User: The target is a methyltransferase type 11 domain-containing protein: MKIVLGAGRTSFSGWVSTQQNELNLLNRKKFEQRFSENSIDAMLAEHVWEHMAMEDGIIAAQNCYDFLKPGGYLRCAVPDAYFRNEEYQKLVQVGGPGPADHAAATHKIVYNYHTFSQVFKKAGFEVDLLEYCDEEGNFHYTYWNEDDGKVGRSFRYDTRNSMNKLGMVSVIIDAKKPLVMTLSSYK

The starting binder is a nanobody, numbered sequentially along its chain: QVQLQESGGGLVQPGGSLRLSCAASGRTSGILQMSWFRQAPGKEREFVAVARLITGSTFYADSVQGRFTVSRDDAKNTVYLQMNSLKPEDTAVYYCAIDLLTVKPGEFDYWGQGTQVTVSS

The two are predicted to dock like this:
Amino acid sequence: MKIVLGAGRTSFSGWVSTQQNELNLLNRKKFEQRFSENSIDAMLAEHVWEHMAMEDGIIAAQNCYDFLKPGGYLRCAVPDAYFRNEEYQKLVQVGGPGPADHAAATHKIVYNYHTFSQVFKKAGFEVDLLEYCDEEGNFHYTYWNEDDGKVGRSFRYDTRNSMNKLGMVSVIIDAKKPLVMTLSSYK
Amino acid sequence: QVQLQESGGGLVQPGGSLRLSCAASGRTSGILQMSWFRQAPGKEREFVAVARLITGSTFYADSVQGRFTVSRDDAKNTVYLQMNSLKPEDTAVYYCAIDLLTVKPGEFDYWGQGTQVTVSS
């Protein structure tokens, strides 16, 4: 089974959409009501973690970890604090661009690839970086298959991006649950 | 500063039981999880069990599943490892480790000194 966390209006063939009110990532009992531990093949969360404080993001990651199969993964995307675009940073900042009804109005944090990776490493995941900006603002990209979880606000799939100019990027990771629990899995 | 004290190790015959304790003291607010690891001579340290103190879950390495049980006493900031049906392969130094609810690169926040468990005839 593959699930989308905080799906909103999105739907993907072969994925079960879930909403915040159905599956509260901070509430383990909501997971237990729908799923068994170690039962889920893959999870996809596009622009979900920035709406939680970092500590809550760790708790959410622990809940996801427990319900993924060994070898399963969570593909996560959030706005990128290192992307050097002033209009973008104004849009994604804590509290958003101003209007209370803007989706970003409830942003609580703006992650970079270091801080985002550490949330999931703290929960026991091994983290692969798929898209991110480095400390100098340079964009990095590794091929990822959309059939494994499509991120719309990404290098290839956001129409605000063109050959010569990036307009919308995310930190995109695959957080992988190890097949065998090791010391490094708890770093 | 957090201090960790493991206890309860010793010598036991195969098939026997031991109960390990890990007591945390000092500034212990915000503990995310308490874990057990072990290291046999000539081997790398390996995961045994974890108690997730905020979410309430526990889980175990495959090698100990069904034989070992983690329990906790939140009032004492203590985690226990009940080890039943012990085998010679369980012989190791057992370590307690704590993570706090903070983000810190690449390490557990605190480790105990370890307690020896020896399973031998």

How does it sit?

Advisor: All structures and binding outcomes here are computed, not measured. CDR1 and CDR2 meet a helical face of the target: binder Gln33 hydrogen-bonds to Gln62, and binder Arg52 forms a salt bridge with Asp66. In CDR3, Leu101 and Val103 rest against target Ile58, while framework aromatics cover the target's tail around Leu183 and Tyr186.

User: Say we put Arg52Ile, Thr55Asn, Leu100Phe and Thr102Ser into the binder. Gain, loss or no real change?

Advisor: A large predicted loss, with no reliable pose. Isoleucine cannot reproduce Arg52's salt bridge to target Asp66, a plausible cause, though the other mutations may contribute.

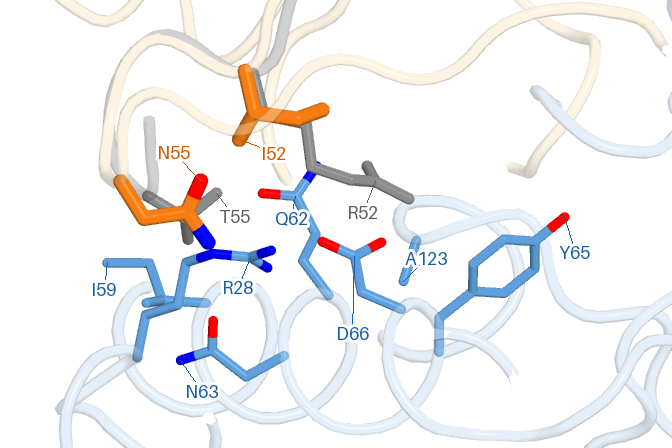
Arg52Ile and Thr55Asn overlaid on the earlier pose near target Gln62 and Asp66, with old side chains gray, new ones orange and target residues blue. Each close-up shows one of several predicted models, with close polar atoms joined by dashes; the text goes by what most predictions agree on, which may be fewer bonds.

User: Does Arg52Pro, Ile54Thr, Lys104Glu and Asp109Phe retain, exceed or fall short of the incumbent's binding?

Advisor: It is predicted to fall far short, again without a trustworthy pose. Proline removes the same charge, and threonine offers target Ile59 less hydrophobic surface than Ile54 does.

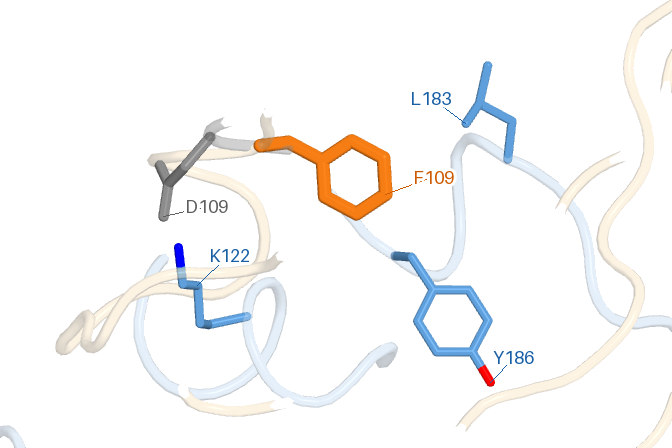
Asp109Phe overlaid on the earlier pose near target Lys122 and Tyr186.

User: Would Val50Ile, Arg52Lys, Leu101Lys and Glu107Lys tighten or loosen the grip?

Advisor: Loosen it greatly, the prediction says, leaving placement uncertain. Lys52 keeps the charge but lacks arginine's forked tip, and Lys101 puts a charge where leucine meets target Ile58. Either could matter.

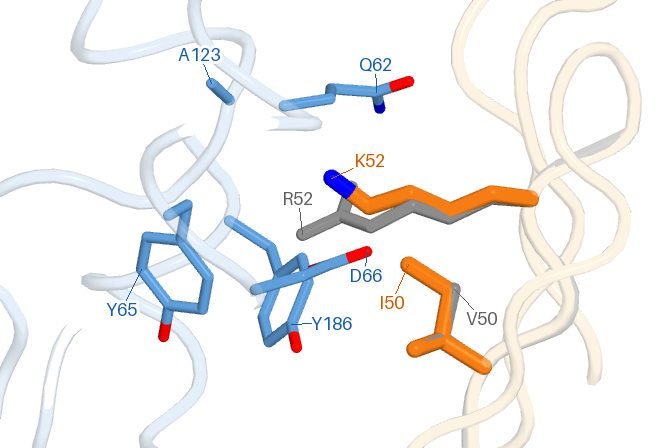
Arg52Lys and Val50Ile overlaid on the earlier pose near target Asp66 and Tyr186.

User: Do Ser57Gly and Val103Ile hurt binding?

Advisor: No, they are predicted to help, and this design becomes the incumbent. Gly57 gives up a hydrogen bond to target Asp66, while binder Thr55 settles against target Arg28. Ile103 keeps valine's target partners, Met54, Ile58 and Gln118, and its extra carbon may fill that site better.

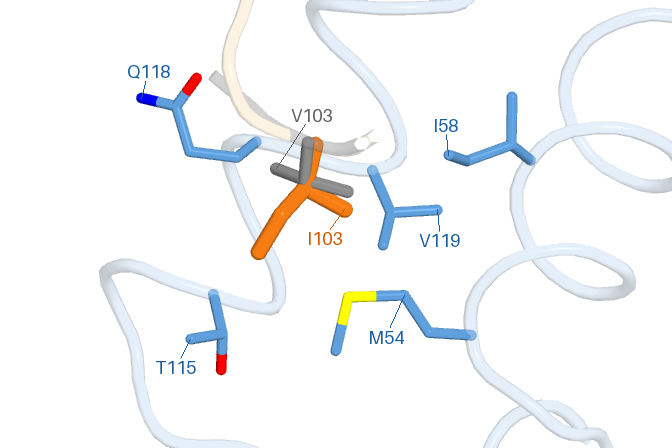
Val103Ile among target Met54, Ile58 and Gln118.

User: Add Asp99Tyr and Leu101Tyr. Gain or loss?

Advisor: A large computed loss. Tyr99 gains packing on target Lys122 and Tyr186, but Tyr101 loses leucine's contact with target Ile58. The rings may suit this surface poorly despite their added area.

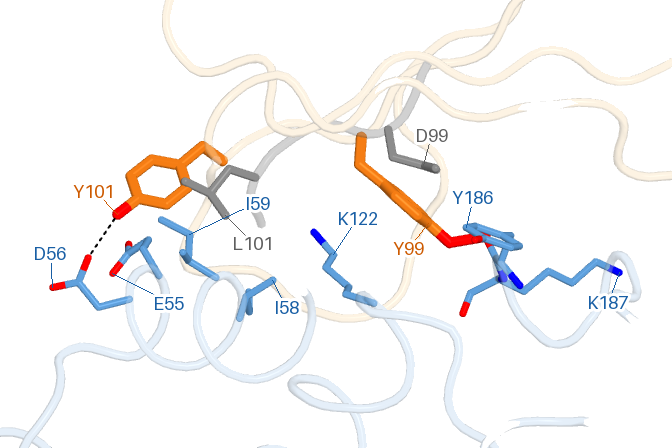
Leu101Tyr and Asp99Tyr near target Glu55, Ile58 and Lys122.

User: How does Gly56Arg, Phe59Tyr, Leu101Thr and Ile103Val compare with the incumbent?

Advisor: It falls well short in the prediction. Tyr59 adds hydrogen bonds to target Asn38 and Lys177, but Arg56 finds no stable partner and Thr101 only grazes target Glu55 and Ile58. Lost hydrophobic packing may outweigh the new bonds.

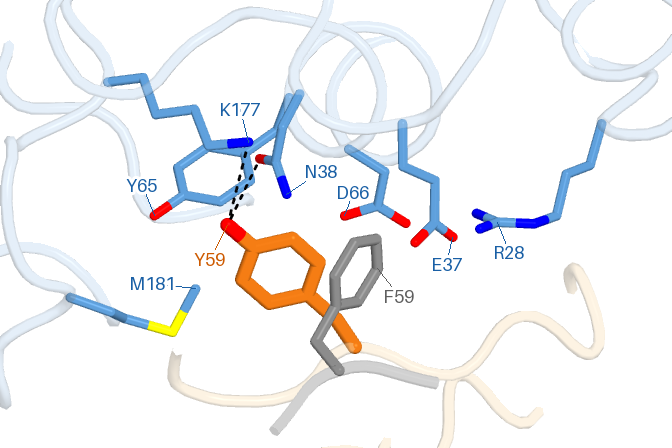
Phe59Tyr near target Asn38, Tyr65 and Lys177.

User: Would Gly57Ser with Leu101Phe tighten or loosen it?

Advisor: The modelled grip loosens sharply. Ser57 recovers its hydrogen bond to target Asp66, but Phe101 loses target Ile58, as tyrosine does. That suggests shape matters here as well as hydrophobicity, although the serine may share responsibility.

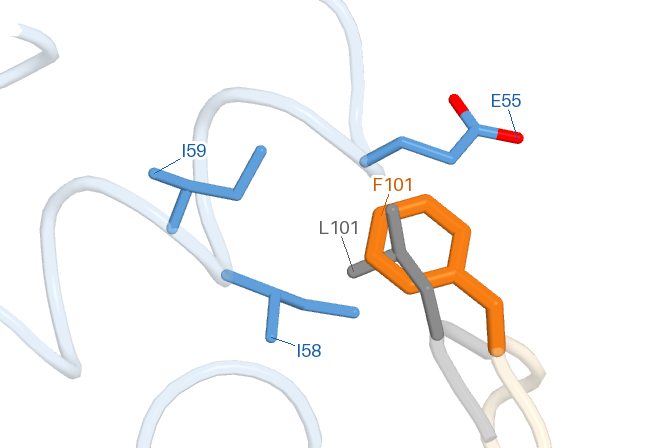
Leu101Phe beside target Glu55, Ile58 and Ile59.

User: Do Thr55Arg and Leu101His hurt?

Advisor: Yes, predicted binding drops steeply and no dependable pose emerges. Arg55 would bring positive charge beside target Arg28, and His101 a polar ring to the target isoleucines that leucine covers.

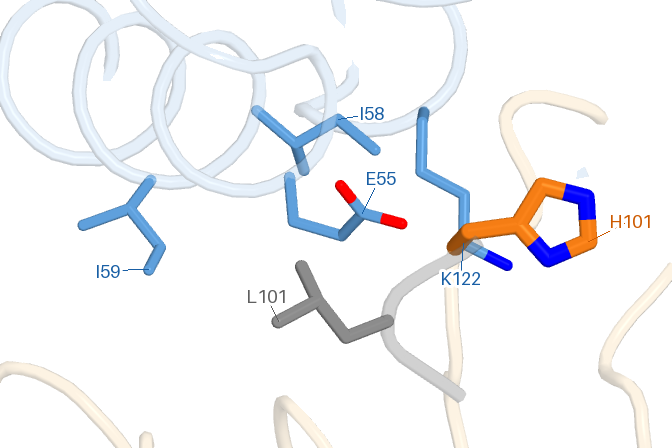
Leu101His overlaid on the earlier pose near target Ile58 and Ile59.

User: Suppose we make Leu32Ala and Asp99Asn. Any change?

Advisor: A large predicted loss. Leu32 spans target Ile58, Gln62 and Lys122, whereas alanine just brushes Gln62. Asn99 removes a negative charge near that lysine, and binder Leu100 loses its backbone hydrogen bond to it. Both mutations plausibly weaken the hold on Lys122.

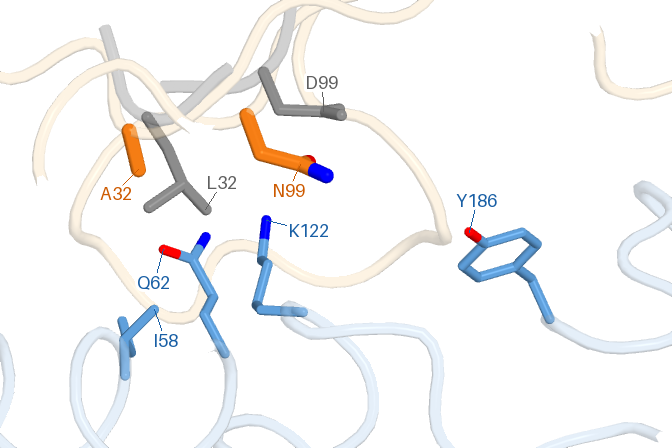
Leu32Ala and Asp99Asn near target Ile58, Gln62 and Lys122.

User: Does Leu32Tyr, Leu101Ala, Thr102Tyr and Ile103His match the incumbent?

Advisor: Its computed binding falls far short, and the pose shifts. Tyr32 keeps leucine's contacts and hydrogen-bonds to the backbone of target Lys122. However, Ala101 reaches only target Glu55, and neither Tyr102 nor His103 holds a contact, so CDR3 probably loses its hydrophobic anchor.

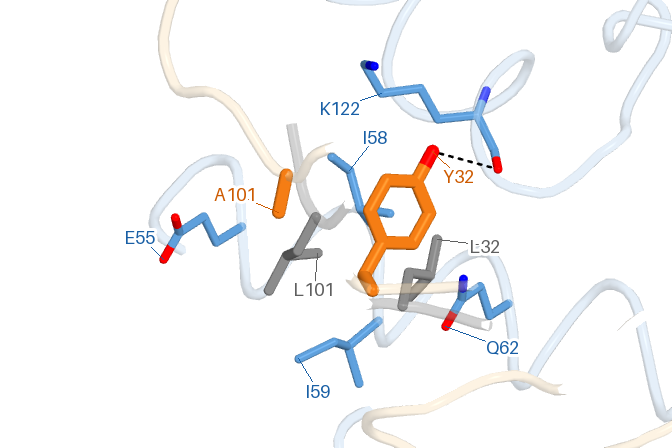
Leu32Tyr and Leu101Ala near target Glu55, Ile58 and Lys122.

User: Tighter or looser with Gly56Arg and Leu101Tyr?

Advisor: Much looser, as modelled. Arg56 again finds no lasting partner, and Tyr101 keeps target Glu55 but leaves both Ile58 and Ile59, further suggesting that a ring fits poorly here.

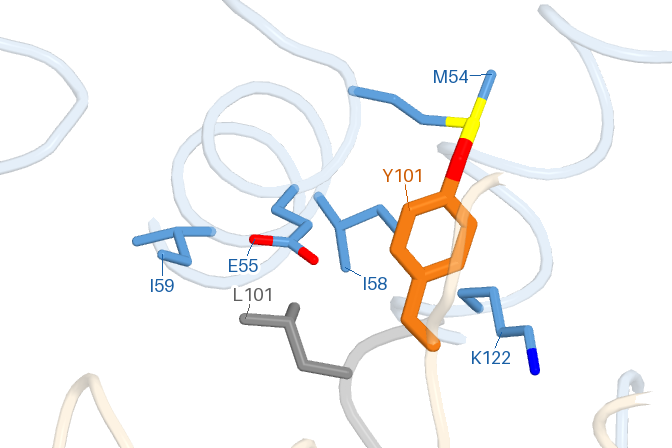
Leu101Tyr beside target Glu55, Ile58 and Ile59.

User: Do Thr102Asn, Pro105Ser, Gly106Leu and Glu107Gly hurt binding?

Advisor: No, predicted binding improves, making this the incumbent. Positions that previously offered little now engage: the backbones of Asn102 and Ser105 hydrogen-bond to target Lys122, and Leu106 lies against target Lys121 and Lys122. Replacing proline and moving the glycine may let the loop wrap that lysine, though no mutation can be credited alone.

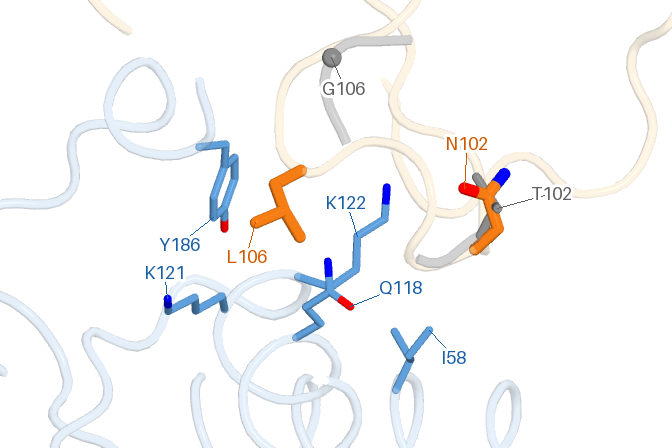
Gly106Leu and Thr102Asn near target Lys121 and Lys122, with the old binder overlaid on the new pose.

User: Say we introduce Thr55Ile, Phe59Glu, Gly107Arg and Phe108Tyr. Gain or loss?

Advisor: A large predicted loss, with the pose unresolved. Glu59 would replace a ring lying against target Glu37 and Asp66 with a like charge, so repulsion is plausible. Ile55 also removes a hydroxyl beside target Arg28 and Asn63.

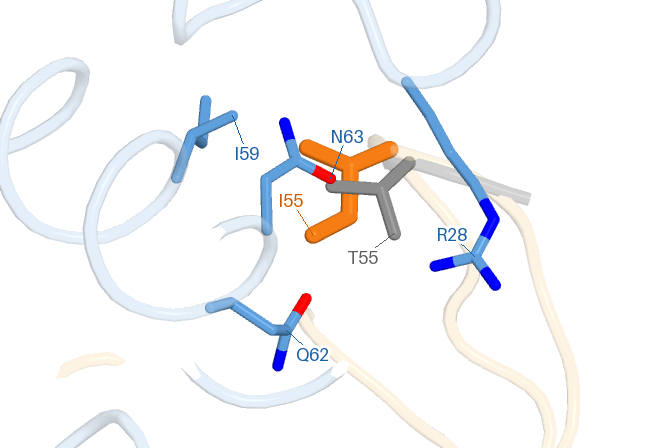
Thr55Ile overlaid on the earlier pose near target Arg28 and Asn63.

User: Does Gln33Asp with Phe108Tyr retain, exceed or fall short of the incumbent?

Advisor: It exceeds it in the prediction and takes over. Asp33 keeps the hydrogen bond to target Gln62. Position 108 trades target Tyr186 for Ser185 and bonds through its backbone to Lys187, while binder Phe37 gains target Ser184 and Ser185. The tail may be better seated, and Tyr108 is evidently tolerated in this company.

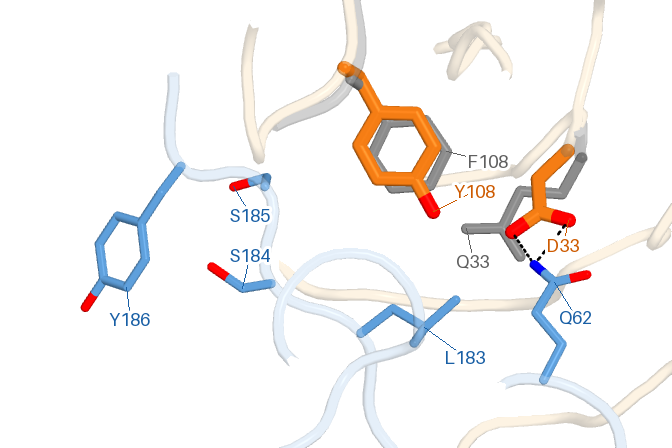
Phe108Tyr and Gln33Asp near target Gln62, Ser185 and Tyr186.

User: Would Ser35His and Thr58Ser tighten or loosen the grip?

Advisor: Loosen it markedly, by prediction. His35 reaches target Tyr186, but binder Phe37 loses target Ser184 and Ser185, so the larger side chain may displace the tail. Ser58 gives up only a faint touch on target Glu37.

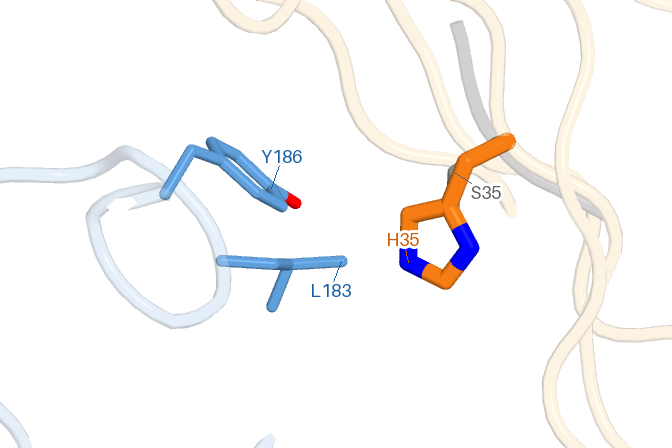
Ser35His near target Leu183 and Tyr186.

User: Do Thr55His and Asp99Phe hurt?

Advisor: Yes, heavily in the prediction, and no credible pose remains. Phe99 cannot keep the salt bridge that Asp99 now makes with target Lys122, and histidine may crowd the spot near target Arg28.

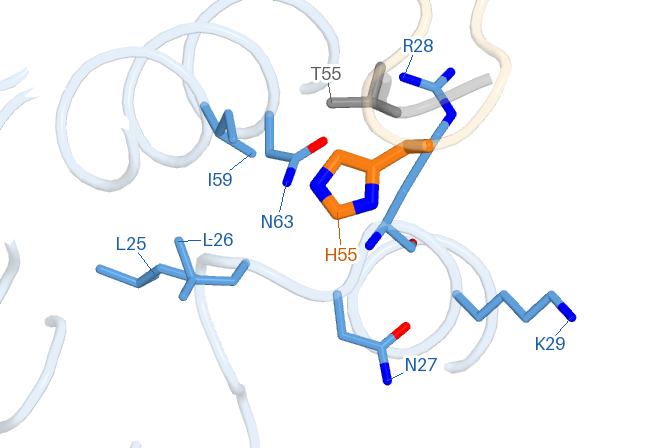
Thr55His overlaid on the earlier pose near target Arg28 and Asn63.

User: And Asp33His, Gly56Asp, Leu101Ile and Ser105Asp: gain or loss?

Advisor: A large computed loss, which the local contacts do not explain. His33 and Asp105 keep their hydrogen bonds, Ile101 adds target Ile59, and Asp56 has no steady partner. Elsewhere, binder Phe37 loses the tail serines and Arg52 loses packing on target Asp66, which may contribute.

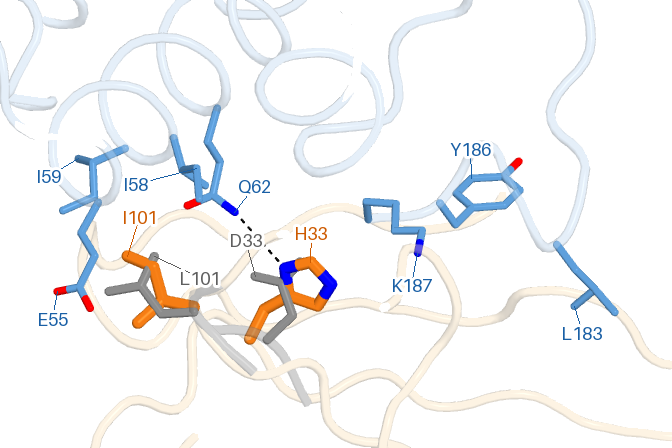
Leu101Ile and Asp33His near target Ile58, Gln62 and Lys187.

User: Which design is best overall?

Advisor: The one carrying Gln33Asp, Ser57Gly, Thr102Asn, Val103Ile, Pro105Ser, Gly106Leu, Glu107Gly and Phe108Tyr. It has a confidently modelled interface and is predicted to bind far better than the start: QVQLQESGGGLVQPGGSLRLSCAASGRTSGILDMSWFRQAPGKEREFVAVARLITGGTFYADSVQGRFTVSRDDAKNTVYLQMNSLKPEDTAVYYCAIDLLNIKSLGYDYWGQGTQVTVSS

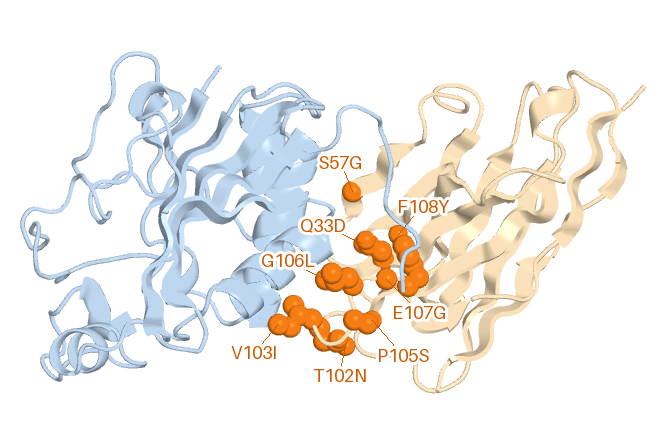
The final complex, with the target pale blue, the binder pale orange and side chains that differ from the start as orange spheres.

User: What does this target want from a binder?

Advisor: The predictions favor aliphatic side chains around target Ile58, supplied by binder Leu32, Leu101 and Ile103. They favor surrounding target Lys122 with an acid at binder position 99 and backbone hydrogen bonds from 100, 102 and 105, with Leu106 packed alongside. Binder Arg52 pairs with target Asp66, and Asp33 bonds to target Gln62. The target's tail sits against binder aromatics Phe37, Phe47, Phe59, Tyr108 and Trp111, with binder Asp109 pairing with its Lys187.

The predictions disfavor replacing binder Arg52, Thr55, Asp99 or Leu101, charging position 56, or enlarging 35. Those mutations always come with others, so individual blame is an inference, but they warn against trading established packing or salt bridges for new contacts elsewhere.